User: The target is a bacterial SH3b domain-containing protein.

Target sequence: MLLGPVFASMASVGKENVNVRSAPSLKAEVLFQIRFGYPVEVEKTEGAWVQIKDWDNKTGWVYRSLINDKVQTALVIPELVNIRRGPGLKHEVVNQAESGEVYKIFEEKDGWVKIGYYLENEVIGWVRSDMVWGNESRPDHTAGK

Starting minibinder sequence: MSESERRRRARYARIARRAGRAIRLAVRLEYPGASRRERHEIVYELVKEFAKKHGIPLPFFFQ

This is the structural model for those sequences.
Amino acid sequence: MLLGPVFASMASVGKENVNVRSAPSLKAEVLFQIRFGYPVEVEKTEGAWVQIKDWDNKTGWVYRSLINDKVQTALVIPELVNIRRGPGLKHEVVNQAESGEVYKIFEEKDGWVKIGYYLENEVIGWVRSDMVWGNESRPDHTAGK
Amino acid sequence: MSESERRRRARYARIARRAGRAIRLAVRLEYPGASRRERHEIVYELVKEFAKKHGIPLPFFFQ
């Protein structure tokens, strides 16, 4: 049985200070900026440009080469989230994460996401998938559309 | 990568994590009525200033 978008285009920003624009053009107005590691959902592609959506449903166009589709990241949404040793409520809390922190995703399992430090490539633990935005197991967090 | 370069990057990561936590705390306390998105954006601007001032590459703040 196939569920909805199993291969959703979750990606992350691969460069610093990336402009998100109103149209797929270097002359288009810059709407806002996103930073290295910021998770995005790729909505569509038009030539060398991709249209992205973020955790707050803001959308716009980014030059395709500035997006890394090989690395997925998780942005922590609630003010405080437990990080656990394993994927499940029975596993001990080993750390906590704060809203706005971004982590590299290493694995997803049973509604949990294994996260860690991107540049150090170091796992720090597991969080509930419904506490973060950017993982593939929940590729359309705004599916209500 | 050399051992001295590895040690420098580890130092950057430690400083960035500590500064990031302090900045996020300060923003929560100073802007309690701001939306989550607004606080994230204020944090980003403050992190950019800190990174520039101390010569730490910006990506270390966003791991």

Model: All structures and outcomes here are computed rather than measured, with each replacement's effect inferred from how the predicted interface scores.

User: What do R36→N and F60→M do to the binder?

Model: They are predicted to weaken binding greatly. In the starting design, R36 in helix 2 rests against target W55 and I77 and hydrogen-bonds to the I77 backbone, while F60 in helix 3 touches target L119. The new design has no reliable pose, and neither replacement can be blamed individually. The start remains the reference, the design that further replacements build on.

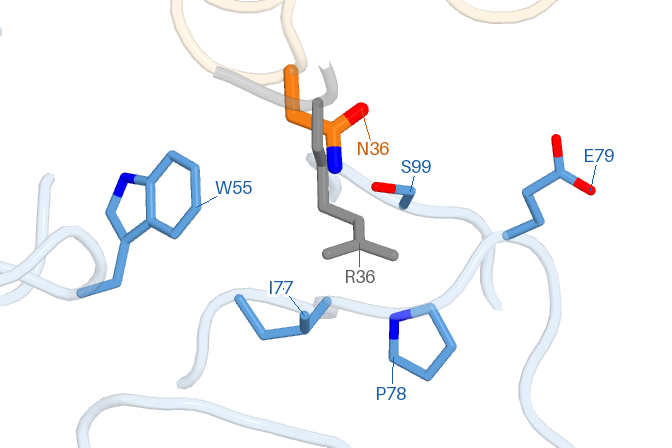
Binder R36→N near target W55 and I77, with the old side chain gray, the new one orange and target residues blue. Each close-up shows one of several predicted models, with close polar atoms joined by dashes; the text counts only contacts that most of the models share.

User: What about F60→I alone?

Model: The predicted effect is negative, so F60 stays. Its ring lies against target L119, whereas the isoleucine design cannot be placed with confidence. Isoleucine is also hydrophobic, which suggests that size or shape matters here.

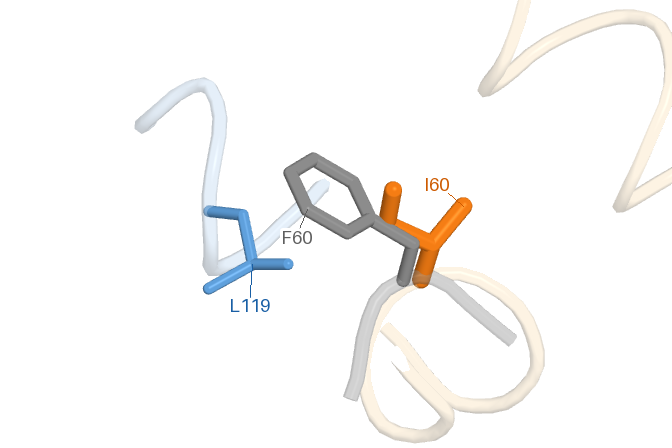
Binder F60→I beside target L119.

User: How do R36→F and F62→Y fare?

Model: They are predicted to be tolerated, with essentially no change. Binder F36 loses arginine's hydrogen bond but still covers target W55 and I77 and reaches L75. Binder position 62 shifts from target R35 to F36 and Y38, while binder H40 trades its hydrogen bonds with target S99 and G100 for one with Y38. Gains and losses may cancel, and neither replacement is kept.

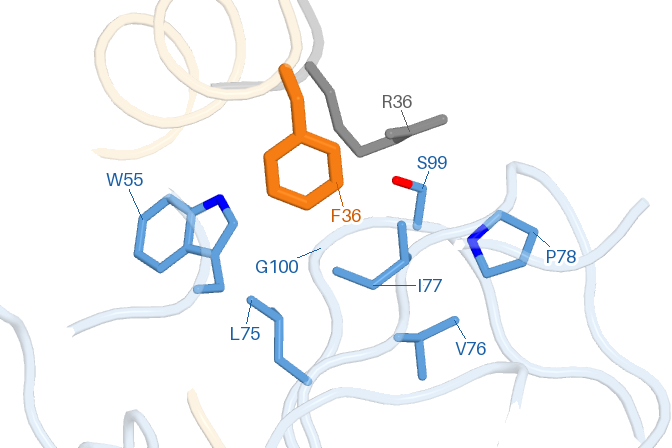
Binder R36→F among target W55, L75 and I77.

User: And F60→L?

Model: This design is inferior by the score and is set aside. No dependable pose shows whether leucine preserves the contact with target L119. Since isoleucine also falls short, the position may prefer a broad aromatic ring to a smaller aliphatic group.

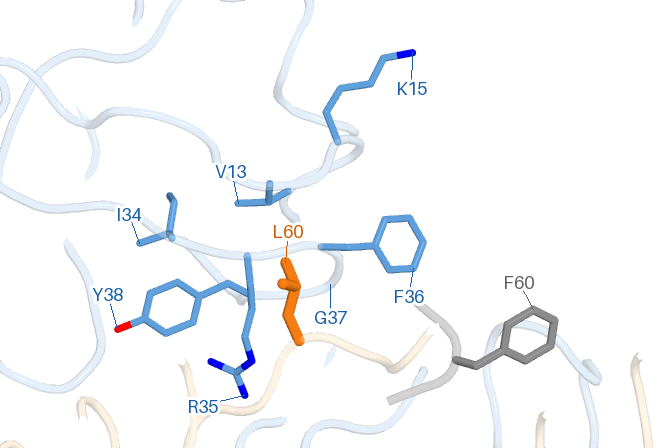
Binder F60→L, overlaid on the reference pose, with target I34, R35 and F36.

User: What happens with R17→W and R28→M?

Model: Predicted affinity falls sharply, and the reference stands. In helix 1, R17 lies against target Y117 and forms a salt bridge with E120, while binder R28 pairs with target E98. The new contacts are uncertain, but removing positive charges that face acidic residues is a plausible cause.

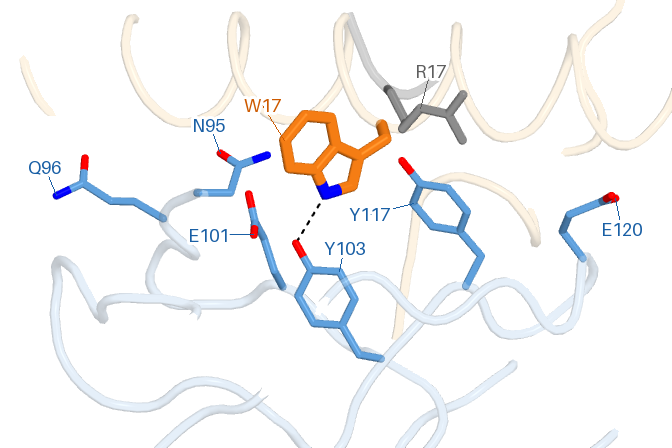
Binder R17→W near target Y117 and E120.

User: What does Y44→M do?

Model: It is predicted to be damaging and is not kept. Y44 in helix 2 hydrogen-bonds to target N17 and leans on R35. The methionine design has no trustworthy pose, though it may miss the flat ring that suits an arginine neighbor.

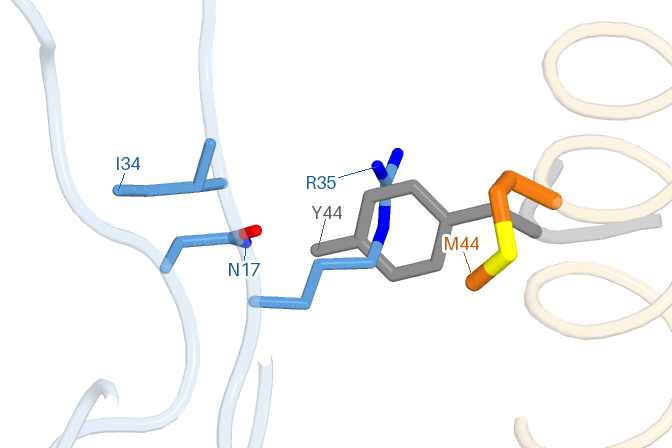
Binder Y44→M beside target N17 and R35.

User: And Y44→W?

Model: Predicted affinity rises, and W44 enters the reference. Tryptophan gives up the hydrogen bond to target N17 but stays against R35, where its larger aromatic face may suit the flat, charged end of arginine. Elsewhere, binder P59 gains contact with target L119, and binder F62 with target F36.

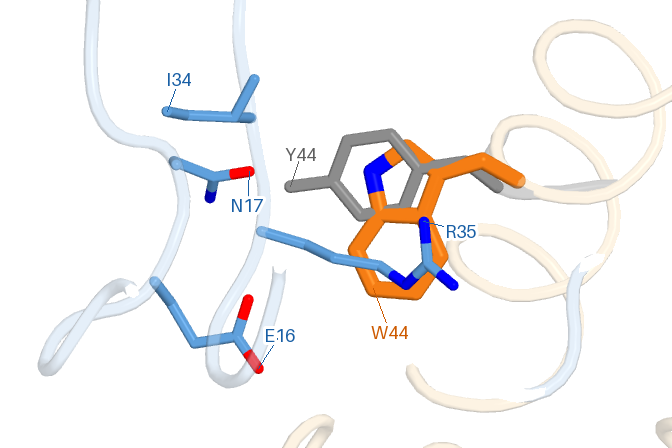
Binder Y44→W beside target E16, N17 and R35.

User: How does the design with R37→F and L58→I compare?

Model: It is far inferior by the score, so both are dropped. Binder R37 forms salt bridges with target D54 and D56 and lies along W55 and K58, while binder L58 touches target E16. Phenylalanine cannot supply those salt bridges, but without a reliable pose or separate replacements, that explanation is tentative.

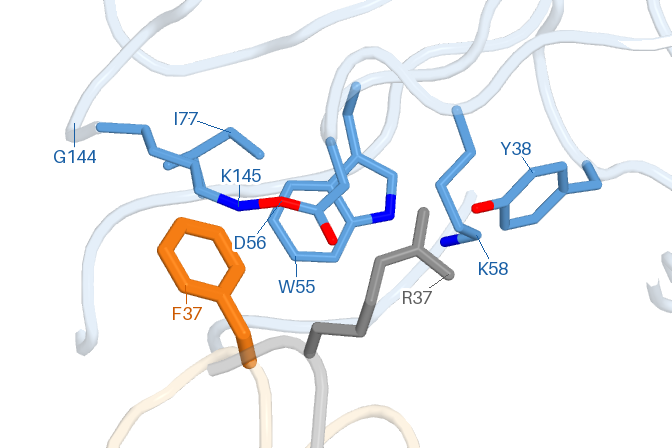
Binder R37→F near target W55, D56 and K58.

User: What about R17→D with R39→K?

Model: The predicted effect is strongly negative, leaving the reference unchanged. Binder R39 only grazes target E79, and lysine preserves its charge. Aspartate, however, reverses the charge that binder R17 presents to target E120. Repulsion there seems the likelier cause, although the new arrangement is unresolved.

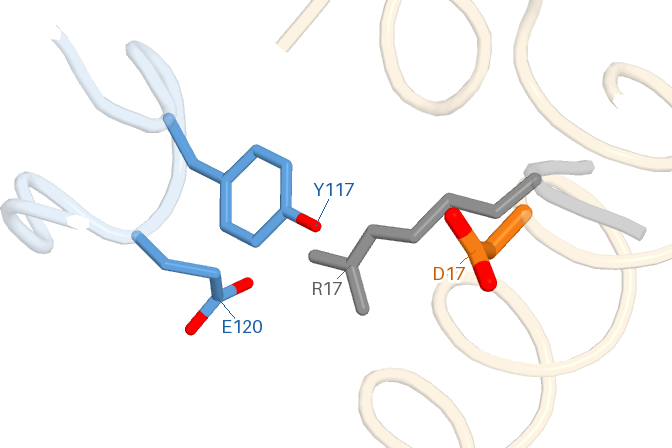
Binder R17→D with target Y117 and E120.

User: What follows from R24→G and R36→E?

Model: Binding is predicted to weaken greatly, and neither is retained. Glycine removes the side chain that pairs binder R24 with target E101 and may destabilize helix 1. Glutamate puts a shorter, acidic group where binder R36 meets target W55 and I77. Either could matter, and no pose is firm enough to tell.

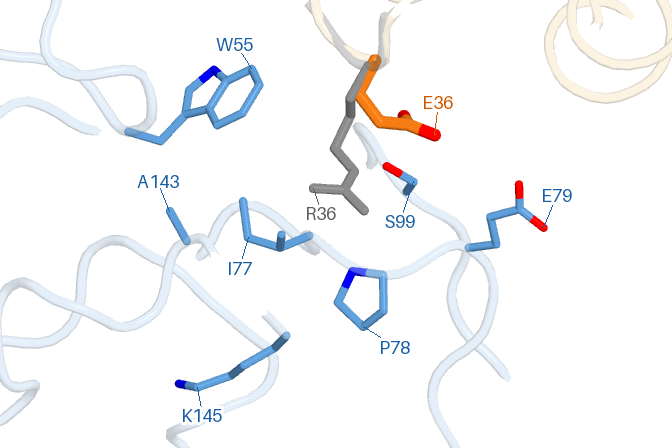
Binder R36→E, overlaid on the reference pose, near target W55, I77 and E79.

User: How about F62→Y with Q63→N?

Model: This design is superior by the score and becomes the reference. Binder position 62 keeps its contact with target F36 but leaves V102. Binder position 63 still touches target Y103, while its backbone hydrogen bond moves from the backbone of V102 to that of Y118. Binder W44 gains a hydrogen bond to target E16, although binder P59 loses target E16 and F36, and binder R24 approaches the like-charged target R35. The tail may sit more favorably overall, but neither replacement earns the credit alone.

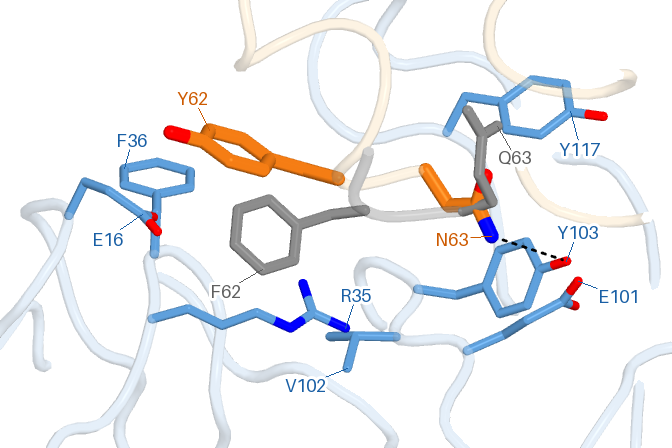
Binder F62→Y and Q63→N near target F36, V102 and Y103.

User: What do R24→A and R28→L do?

Model: They are predicted to be very damaging, so both arginines stay. Binder R24 forms a salt bridge with target E101, and binder R28 with target E79 and E98. The design cannot be placed reliably. Alanine and leucine both suit helices, so lost charge pairing is a reasonable explanation, apparently outweighing any relief of repulsion from target R35.

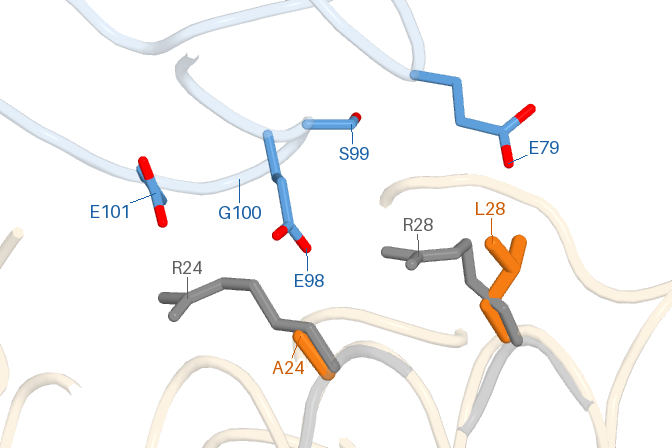
Binder R24→A and R28→L, overlaid on the reference pose, with target E79, E98 and E101.

User: And R17→G by itself?

Model: Predicted affinity drops steeply, and R17 is retained. The new pose is uncertain, but glycine has no side chain to lie against target Y117 or pair with E120, and it may loosen the helix. This design shows that position 17 is sensitive on its own.

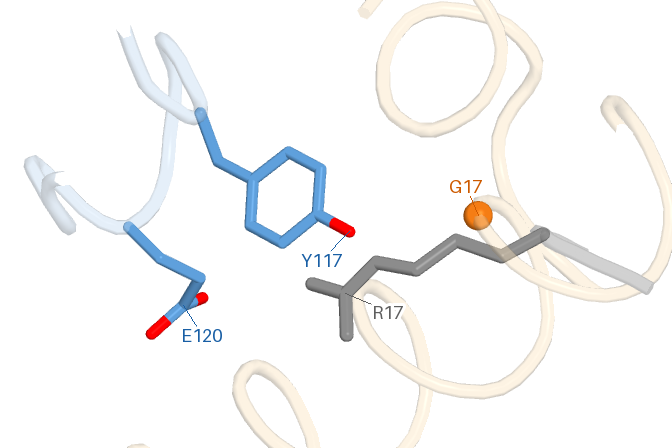
Binder R17→G beside target Y117 and E120.

User: What is the effect of W44→D?

Model: It is predicted to weaken binding, so W44 stays. Aspartate still touches target R35 and adds a salt bridge to it, but loses the hydrogen bond to E16. Binder P59 regains target E16 and F36, and binder Y62 reaches target R35. Together with the methionine result, this suggests that an aromatic face serves position 44 better than an opposite charge or a flexible chain.

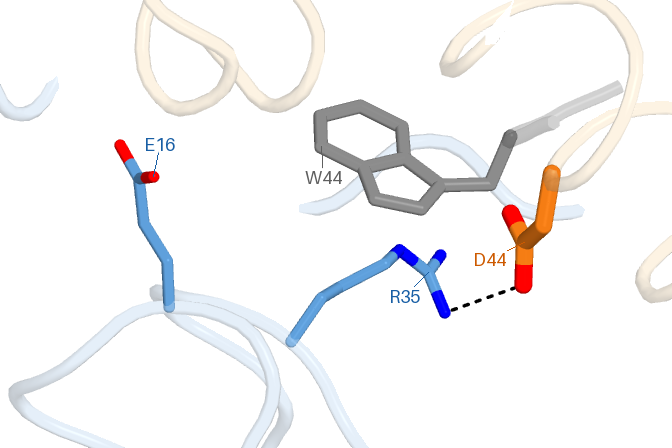
Binder W44→D with target E16 and R35.

User: How does R21→Y fare?

Model: By the score it is far inferior, and it is discarded. R21 in helix 1 forms salt bridges with target E98 and E101 and hydrogen-bonds to the Q96 backbone. Tyrosine merely rests against E98. Binder R24 picks up a salt bridge with target E98, and binder N63 touches target Y117, but these apparently cannot replace the lost polar network.

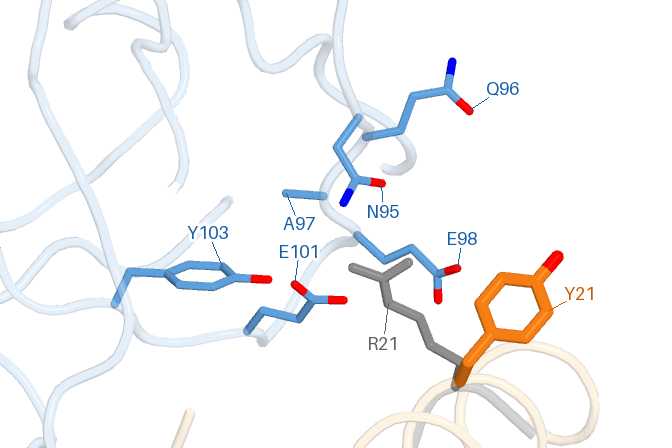
Binder R21→Y near target Q96, E98 and E101.

User: What about R36→K and N63→G?

Model: The pair is predicted to be advantageous, and both join the reference. Lysine preserves the contacts with target W55 and I77, including the hydrogen bond to the I77 backbone, but loses one to the K145 backbone. Glycine gives up target Y103 while keeping the backbone bond to Y118. New hydrogen bonds link binder R17 to target Y117 and the binder Y62 backbone to target R35. A more flexible tail might allow these, though the two replacements' contributions cannot be separated.

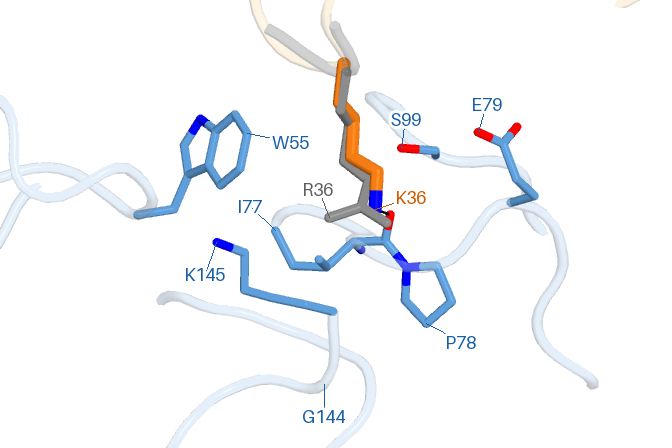
Binder R36→K near target W55, I77 and K145.

User: What happens with K36→P and R37→K?

Model: The predicted effect is large and negative, so the reference holds. Proline touches target S99 instead of W55 and I77 and loses the hydrogen bond to I77. Binder K37 keeps target W55 and the D56 salt bridge, but loses D54 and sits near the positive K58. In helix 1, R17 exchanges its bonds with target Y117 and E120 for a salt bridge with E122, binder R9 takes over E120, and binder R21 loses its bond to target Q96. The disturbance thus seems to spread well beyond helix 2.

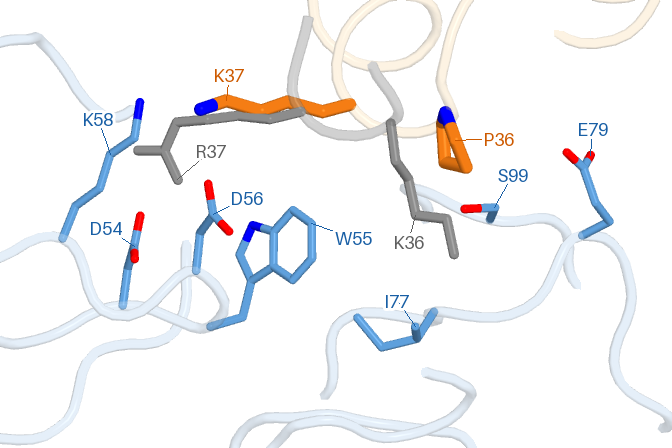
Binder K36→P and R37→K among target D54, W55, D56, K58, I77 and S99.

User: And R17→H with H40→V?

Model: Predicted affinity falls a long way, and neither is adopted. Binder H17 still touches and hydrogen-bonds to target Y117 but lacks the E120 salt bridge. Binder H40 nestles against target W55, S99 and G100, hydrogen-bonding to S99 and the G100 backbone, whereas valine only brushes R35, W55 and G100. The binder also loses the R21 salt bridge and R24 contact with target E98, and the W44 hydrogen bond to target E16. Lost charge and a poorly filled site may both contribute.

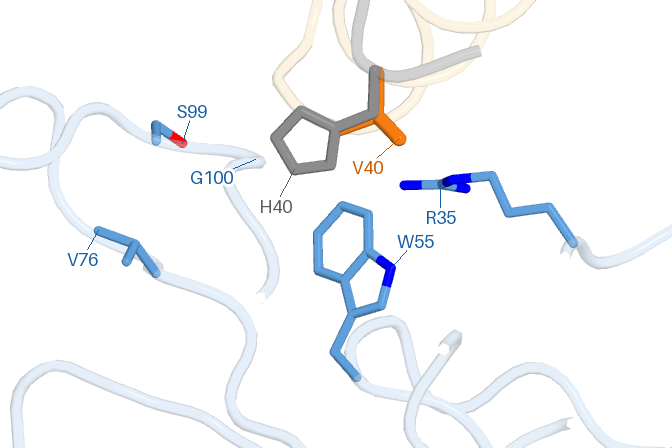
Binder H40→V near target W55, S99 and G100.

User: Which design is best overall?

Model: The one carrying Y44→W, F62→Y, R36→K and Q63→G, the last by way of asparagine. It is far superior to the start by the score, and its interface is predicted with confidence.

Final sequence: MSESERRRRARYARIARRAGRAIRLAVRLEYPGASKRERHEIVWELVKEFAKKHGIPLPFFYG

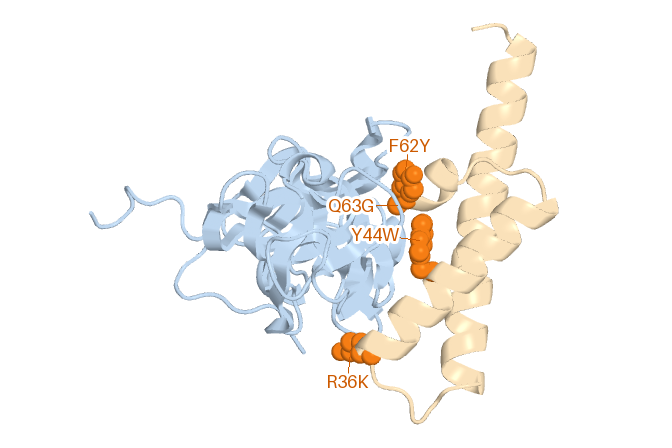
The whole final complex, with the target pale blue, the binder pale orange and side chains that differ from the start as orange spheres.

User: What does this target want from a binder?

Model: The predictions favor long, positive side chains facing its acidic residues. On binder helix 1, R17 engages target Y117 and E120, while binder R21, R24 and R28 face the patch formed by target E98 and E101. Single replacements support R17 and R21, whereas the evidence for R24 and R28 comes from pairs.

On helix 2, they favor R37 against target D54 and D56, and binder H40 filling the site by target W55, S99 and G100. Binder position 36 appears to need enough reach to cover target W55 and I77, as lysine, arginine and phenylalanine do. These preferences all rest on paired replacements. Binder position 44 favors an aromatic ring against target R35, with tryptophan the best of those tried.

Near the binder's C-terminus, the predictions favor F60 against target L119. The best design also sets Y62 against target F36 and uses the backbone of G63 to bond with target Y118, an interaction that needs no side chain.

They argue against neutralizing or reversing the arginines that face acidic residues, replacing the rings at binder positions 44 and 60 with nonaromatic groups and, less certainly, putting asparagine, glutamate or proline at 36 or valine at 40.